Student: The target is an IS200/IS605 family transposase from Clostridioides.

Target sequence: MYKSNGNITYDCKYHIIFCPKYRKPVLVGEVEKMLKEIIPYKADELGAEIIEMEINKDHVHLLISCDPQFGIHKVVKGLKGFSSRVLRENFQHLKSSMPSMWTNSYFVGTVGSVSLEVVKQYVENQQVRSKKK

Starting binder: EPQYIDYNPEKDGYTLVDEKTVTHEGETYTVKKYKDADGFTAYLVYNEDGNQLSVLVQDPDDPDFFPELYQ

The two are predicted to dock like this:
Amino acid sequence: MYKSNGNITYDCKYHIIFCPKYRKPVLVGEVEKMLKEIIPYKADELGAEIIEMEINKDHVHLLISCDPQFGIHKVVKGLKGFSSRVLRENFQHLKSSMPSMWTNSYFVGTVGSVSLEVVKQYVENQQVRSKKK
Amino acid sequence: EPQYIDYNPEKDGYTLVDEKTVTHEGETYTVKKYKDADGFTAYLVYNEDGNQLSVLVQDPDDPDFFPELYQ
Repeated sequence: MYKSNGNITYDCKYHIIFCPKYRKPVLVGEVEKMLKEIIPYKADELGAEIIEMEINKDHVHLLISCDPQFGIHKVVKGLKGFSSRVLRENFQHLKSSMPSMWTNSYFVGTVGSVSLEVVKQYVENQQVRSKKK
Repeated sequence: EPQYIDYNPEKDGYTLVDEKTVTHEGETYTVKKYKDADGFTAYLVYNEDGNQLSVLVQDPDDPDFFPELYQ
């Protein structure tokens, strides 16, 4: 399905990955259920569509459609910020056990790209040179 | 109609600190590494045509963040 912003037709899909602080396996049960409800709600407010959502106990993988000129990074920050507040307000164990819901790290990649592997190779090459002795 | 990312980290206070090419499975990519004043790192990956494929943001308190991409 194609979307339009008046001058451009686009079908832009992105993989997004982020994790709970300390990668704690907390995305289960009622936490998971609430997260599944609030992510599509907030995405719609941000002008983005959740196409697929995979919630594992220790990470979130989203497939999102949005205007490429809007800035998918802004969508990611908005989703993480909103969900952190809502989950920690509703689940005391999340509030008491972690200083924040999510790490501040995240990944965004275009569908079908191998770009995460490319970054891994770049970083590994830097580490090899740093360990040269 | 290609689906690419259009993120400019310099508008978020990042400064380019390294740029290298990487060959992966016979294809050439460019990786640009940025850092901001708070110690965050951003890696941006581009294809041969200069189109942005991905952004990885790492918090300095979580420097080993490399999520597995499940398909």

Tutor: All structures and binding effects here are computed, so treat them as plausible estimates rather than measurements.

Student: Could the first step, E68V+Y70F, cost the binder some of its grip?

Tutor: No, the predicted grip tightens, and this becomes the parent, the design that further changes build on. In the binder's helix, E68 has no stable partner and Y70 only grazes target H59 and H61. Now V68 rests against target R23 and H59, and F70 against target L116 and K120. Nonpolar side chains seem to suit these surfaces, though this step cannot divide the credit.

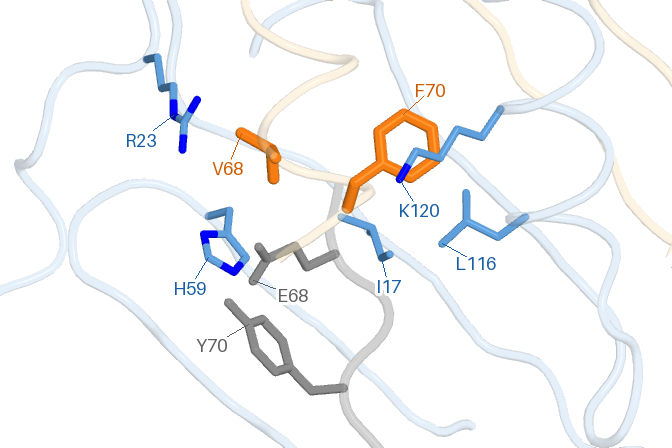
E68V+Y70F, with old side chains in gray, new ones in orange, and target I17, R23, H59, L116 and K120 in blue. Only one of the repeated predictions is pictured each time, with dashes for its possible hydrogen bonds; the text goes by what most predictions agree on, which may be fewer bonds.

Student: How does D59S affect affinity?

Tutor: Predicted affinity decreases, so the parent stays. In a binder loop, D59 lies against target N104 and hydrogen-bonds to it. Serine keeps only the backbone hydrogen bond to target S105, perhaps being too short to bond with N104.

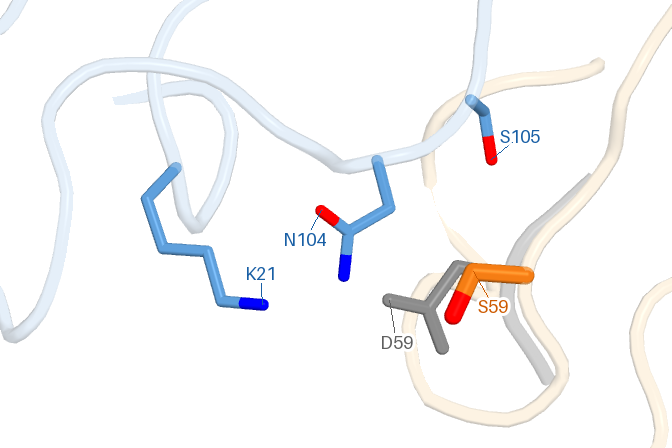
D59S beside target K21, N104 and S105.

Student: If the parent acquires D59N, which way does binding move?

Tutor: Sharply downward in the prediction, so D59 stays. Asparagine also keeps the backbone bond to target S105 and loses N104. It is nearly the same size as aspartate, which suggests that the negative charge matters here.

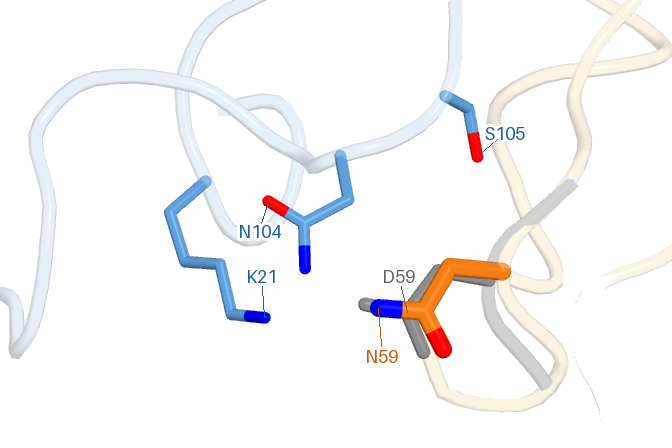
D59N beside target K21, N104 and S105.

Student: Could K33E loosen the binder's hold?

Tutor: No, the modelled hold tightens, giving a new parent. On the binder's second strand, K33 simply leans on target Y122. Glutamate keeps that contact and adds a hydrogen bond, a plausible source of the gain, since a carboxylate pairs well with a tyrosine hydroxyl.

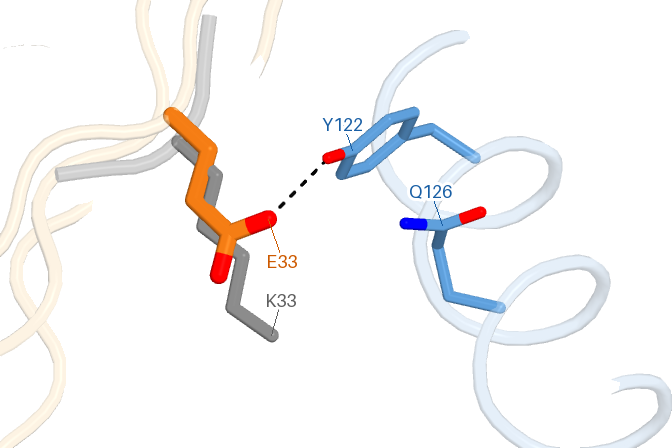
K33E with target Y122 and Q126.

Student: What does H24S+V45Y do to affinity?

Tutor: Computed affinity falls, and neither change is kept. On the binder's first strand, S24 retains histidine's hydrogen bond to target Q121 but gives up its packing against V114, E117 and V118. On the third strand, Y45 trades valine's contacts with target S115 and V118 for V119 and Y122. Binder D18 also loses its bonds to target Y122 and Q126. Lost packing, added bulk or both could be responsible.

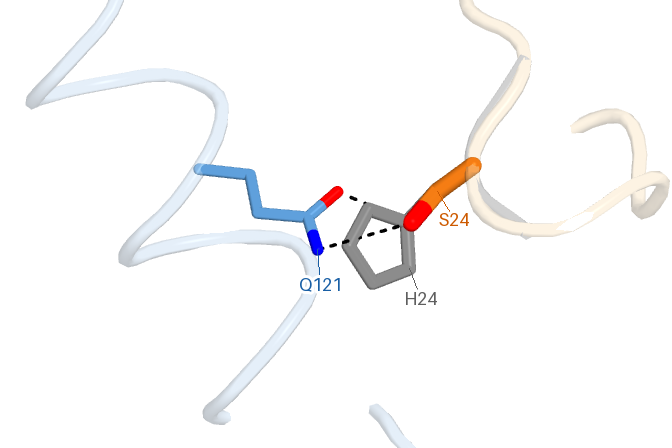
H24S with target Q121.

Student: Suppose the current parent, with E33, takes D59S. Where does binding go?

Tutor: Steeply downward, by prediction, so the parent stands. This time serine touches target N104 and keeps the backbone bond to S105, but it still lacks aspartate's hydrogen bond to N104. Touching alone appears insufficient.

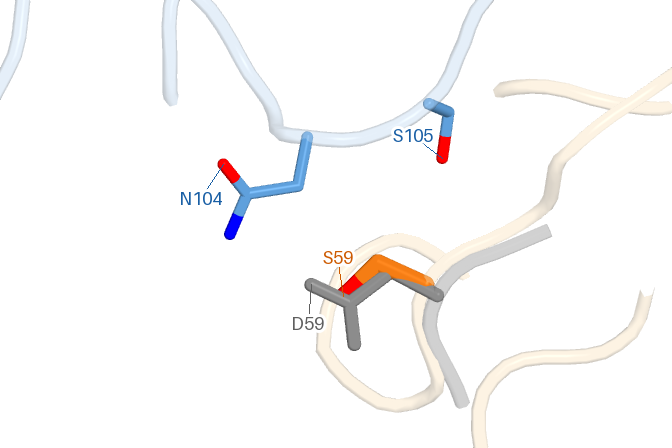
D59S with target N104 and S105.

Student: Might F65Y cost some grip?

Tutor: Yes, the predicted grip loosens greatly, and F65 stays. From the binder's helix, it nestles among target I17, F18, C19, S105 and Y106, of which tyrosine keeps only C19 and S105. This largely nonpolar pocket probably accommodates the extra hydroxyl poorly.

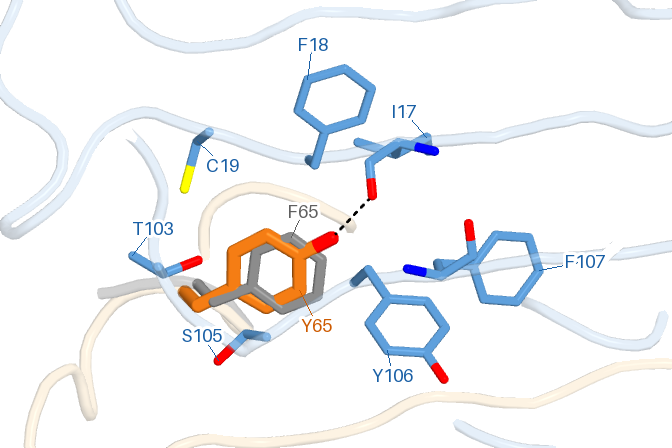
F65Y among target I17, F18, C19, T103, S105, Y106 and F107.

Student: How do you assess I5M for affinity?

Tutor: It has no discernible predicted effect, and the parent keeps I5. This binder loop residue lies against target Y14, V108, G109 and T110. Methionine holds on to Y14 and V108, so another nonpolar side chain may cover the essentials.

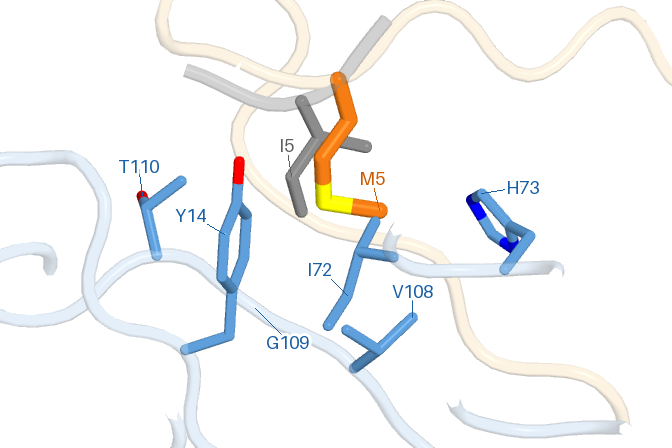
I5M near target Y14, I72, H73, V108, G109 and T110.

Student: With Y29I in the parent, which direction would binding take?

Tutor: Downward, the prediction says, so Y29 remains. From the binder's second strand, its ring spans target V114 and V118, whereas isoleucine reaches only V118. Binder V22 also loses touch with target V118 and Q121. The larger ring seems to cover this target helix better.

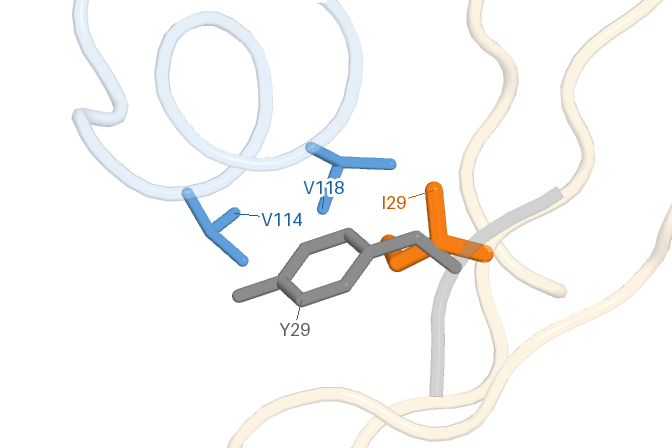
Y29I with target V114 and V118.

Student: Could Y43A weaken the hold?

Tutor: Yes, the computed hold is far weaker, and the change is dropped. Y43, on the binder's third strand, sits against target V119, Y122 and V123. The alanine variant cannot be placed reliably on the target, so its contacts are unknown. Removing the ring presumably takes away a central support.

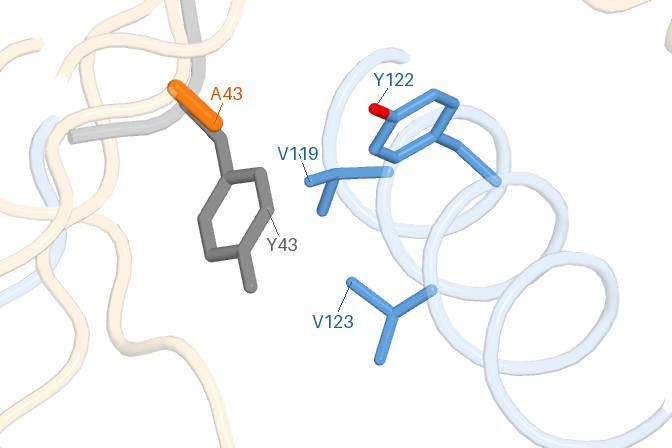
Y43A overlaid on the parent's pose, with target V119, Y122 and V123.

Student: What is the effect of F66R on affinity?

Tutor: Modelled affinity decreases, so F66 stays. In the binder's helix, it presses against target K120 and V123, while arginine only brushes V123 and Q127. A flexible, positive side chain is probably a poor substitute for a ring beside a valine and a lysine.

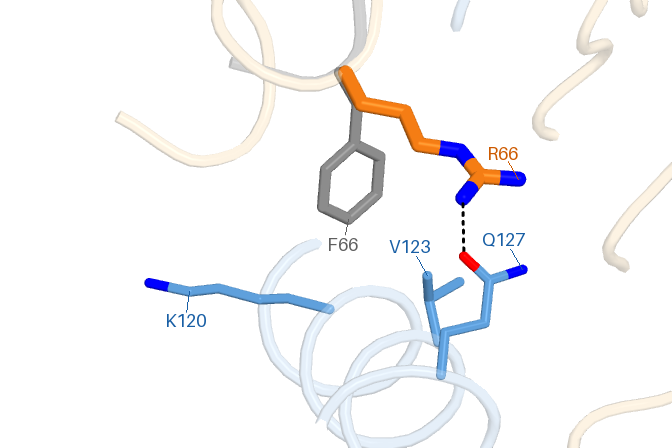
F66R with target K120, V123 and Q127.

Student: If the parent gains E33T+Q52K, where does binding move?

Tutor: Probably nowhere; the prediction is about level, and the parent is unchanged. Binder T33 loses glutamate's packing against target Y122 but preserves the hydrogen bond. In a binder loop, Q52 skims target T110, and K52 finds no lasting partner. The preserved bond may be what counts, although the changes could also offset each other.

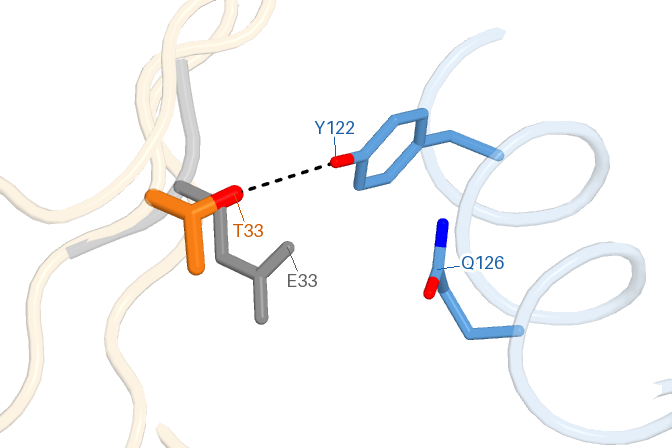
E33T with target Y122 and Q126.

Student: Could F70Y cost the binder some grip?

Tutor: Yes, the predicted grip slackens greatly, so F70 is retained. Phenylalanine lies against target L116 and K120, while tyrosine hardly reaches K120. This undoes just one of the first step's changes, showing that F70 matters in its own right, probably because a hydroxyl is costly to bury here.

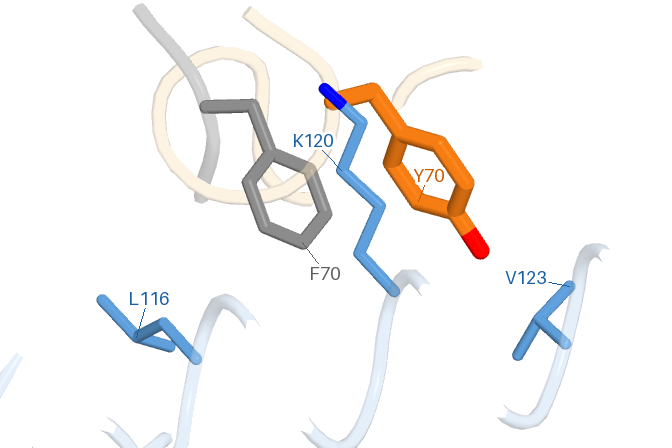
F70Y with target L116, K120 and V123.

Student: How does affinity respond to I5T+F70Q?

Tutor: Computed affinity drops sharply, and both are discarded. Binder T5 leaves isoleucine's patch around target Y14 and V108 and merely grazes P68 and Q69. Binder Q70 keeps target K120 and hydrogen-bonds to E124, but loses L116. Both changes sacrifice nonpolar packing, and either could account for the fall.

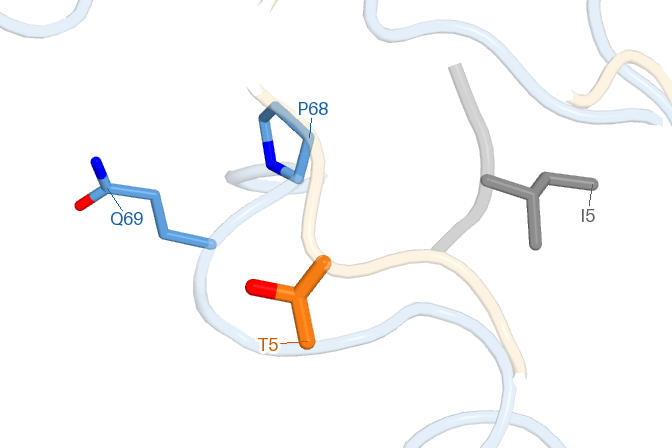
I5T with target P68 and Q69.

Student: Imagine the parent with F40D. Which way does binding go?

Tutor: Upward, as modelled, and this becomes the parent. On the binder's third strand, F40 rests against target N104, whereas aspartate hydrogen-bonds to it, which likely suits the polar amide better. Binder D59 gives up its own bond to N104 and now has a salt bridge with target K21. Binder D62 and D64 gain contacts with target Y22 and R23 respectively, which may also help.

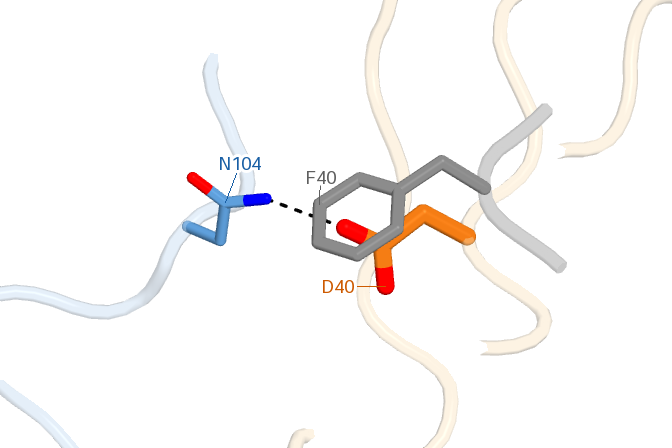
F40D with target N104.

Student: Might Q3N loosen the grip?

Tutor: No, the expected grip is much as before, and Q3 stays. In the binder's opening loop, both amides touch target P68. Asparagine also meets target C12, with no evident benefit.

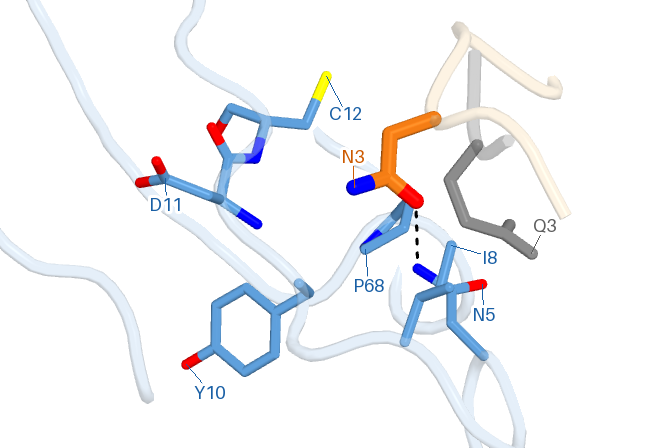
Q3N near target N5, I8, Y10, D11, C12 and P68.

Student: How would you evaluate D18S for affinity?

Tutor: Predicted affinity shows no clear shift, so the parent is kept. On the binder's first strand, D18 hydrogen-bonds to target Y122, which serine scarcely reaches. That bond seems dispensable, perhaps because binder E33 also bonds to Y122.

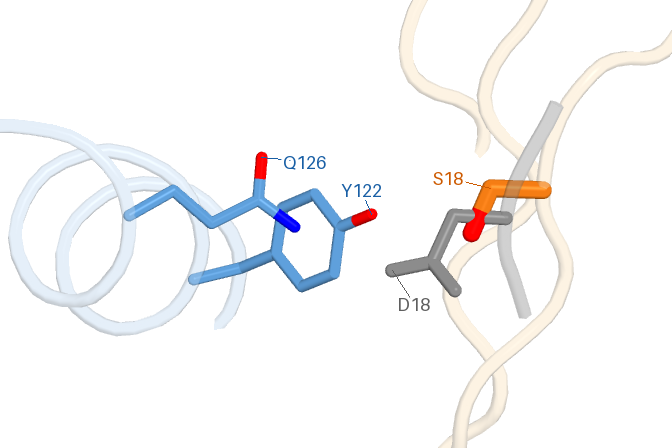
D18S with target Y122 and Q126.

Student: Which design comes out best overall?

Tutor: The one carrying K33E+F40D+E68V+Y70F. It is predicted to bind far better than the start, and its interface is modelled with confidence.

Final binder: EPQYIDYNPEKDGYTLVDEKTVTHEGETYTVKEYKDADGDTAYLVYNEDGNQLSVLVQDPDDPDFFPVLFQ

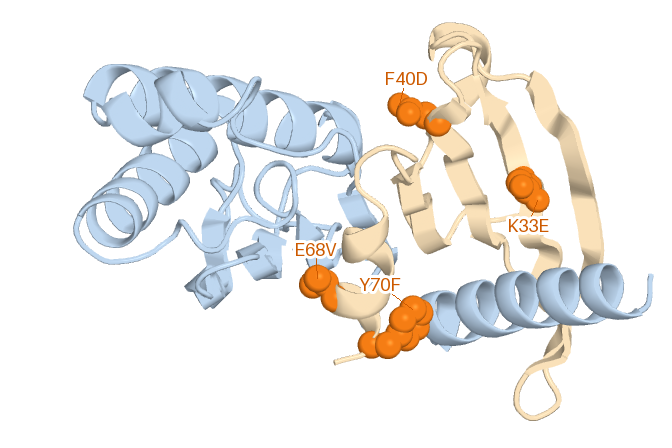
The final complex, with the target in pale blue, the binder in pale orange and side chains that differ from the start as orange spheres.

Student: What does this target want from a binder?

Tutor: The predictions favor a strand, here binder residues 53 to 57, that pairs backbone to backbone with target Y106, V108 and T110, with nonpolar packing around it. Binder Y29 and Y43 supply large rings against the target helix from V114 to V123. In the binder's helix, phenylalanine is favored at 65 for the pocket around target F18 and Y106, and at 66 and 70 for target L116, K120 and V123. Binder V68 belongs to the best design but is never tested alone, and position 5 accepts isoleucine or methionine.

At the polar sites, the predictions favor aspartates at binder 40 and 59, near target N104 and K21, and a hydrogen-bonding partner for target Y122 at binder 33. Binder positions 3 and 18 look more forgiving. The changes to avoid, by these predictions, are shrinking the binder's rings at 29 or 43, adding a hydroxyl at 65 or 70, putting arginine at 66, and removing the charge at 59.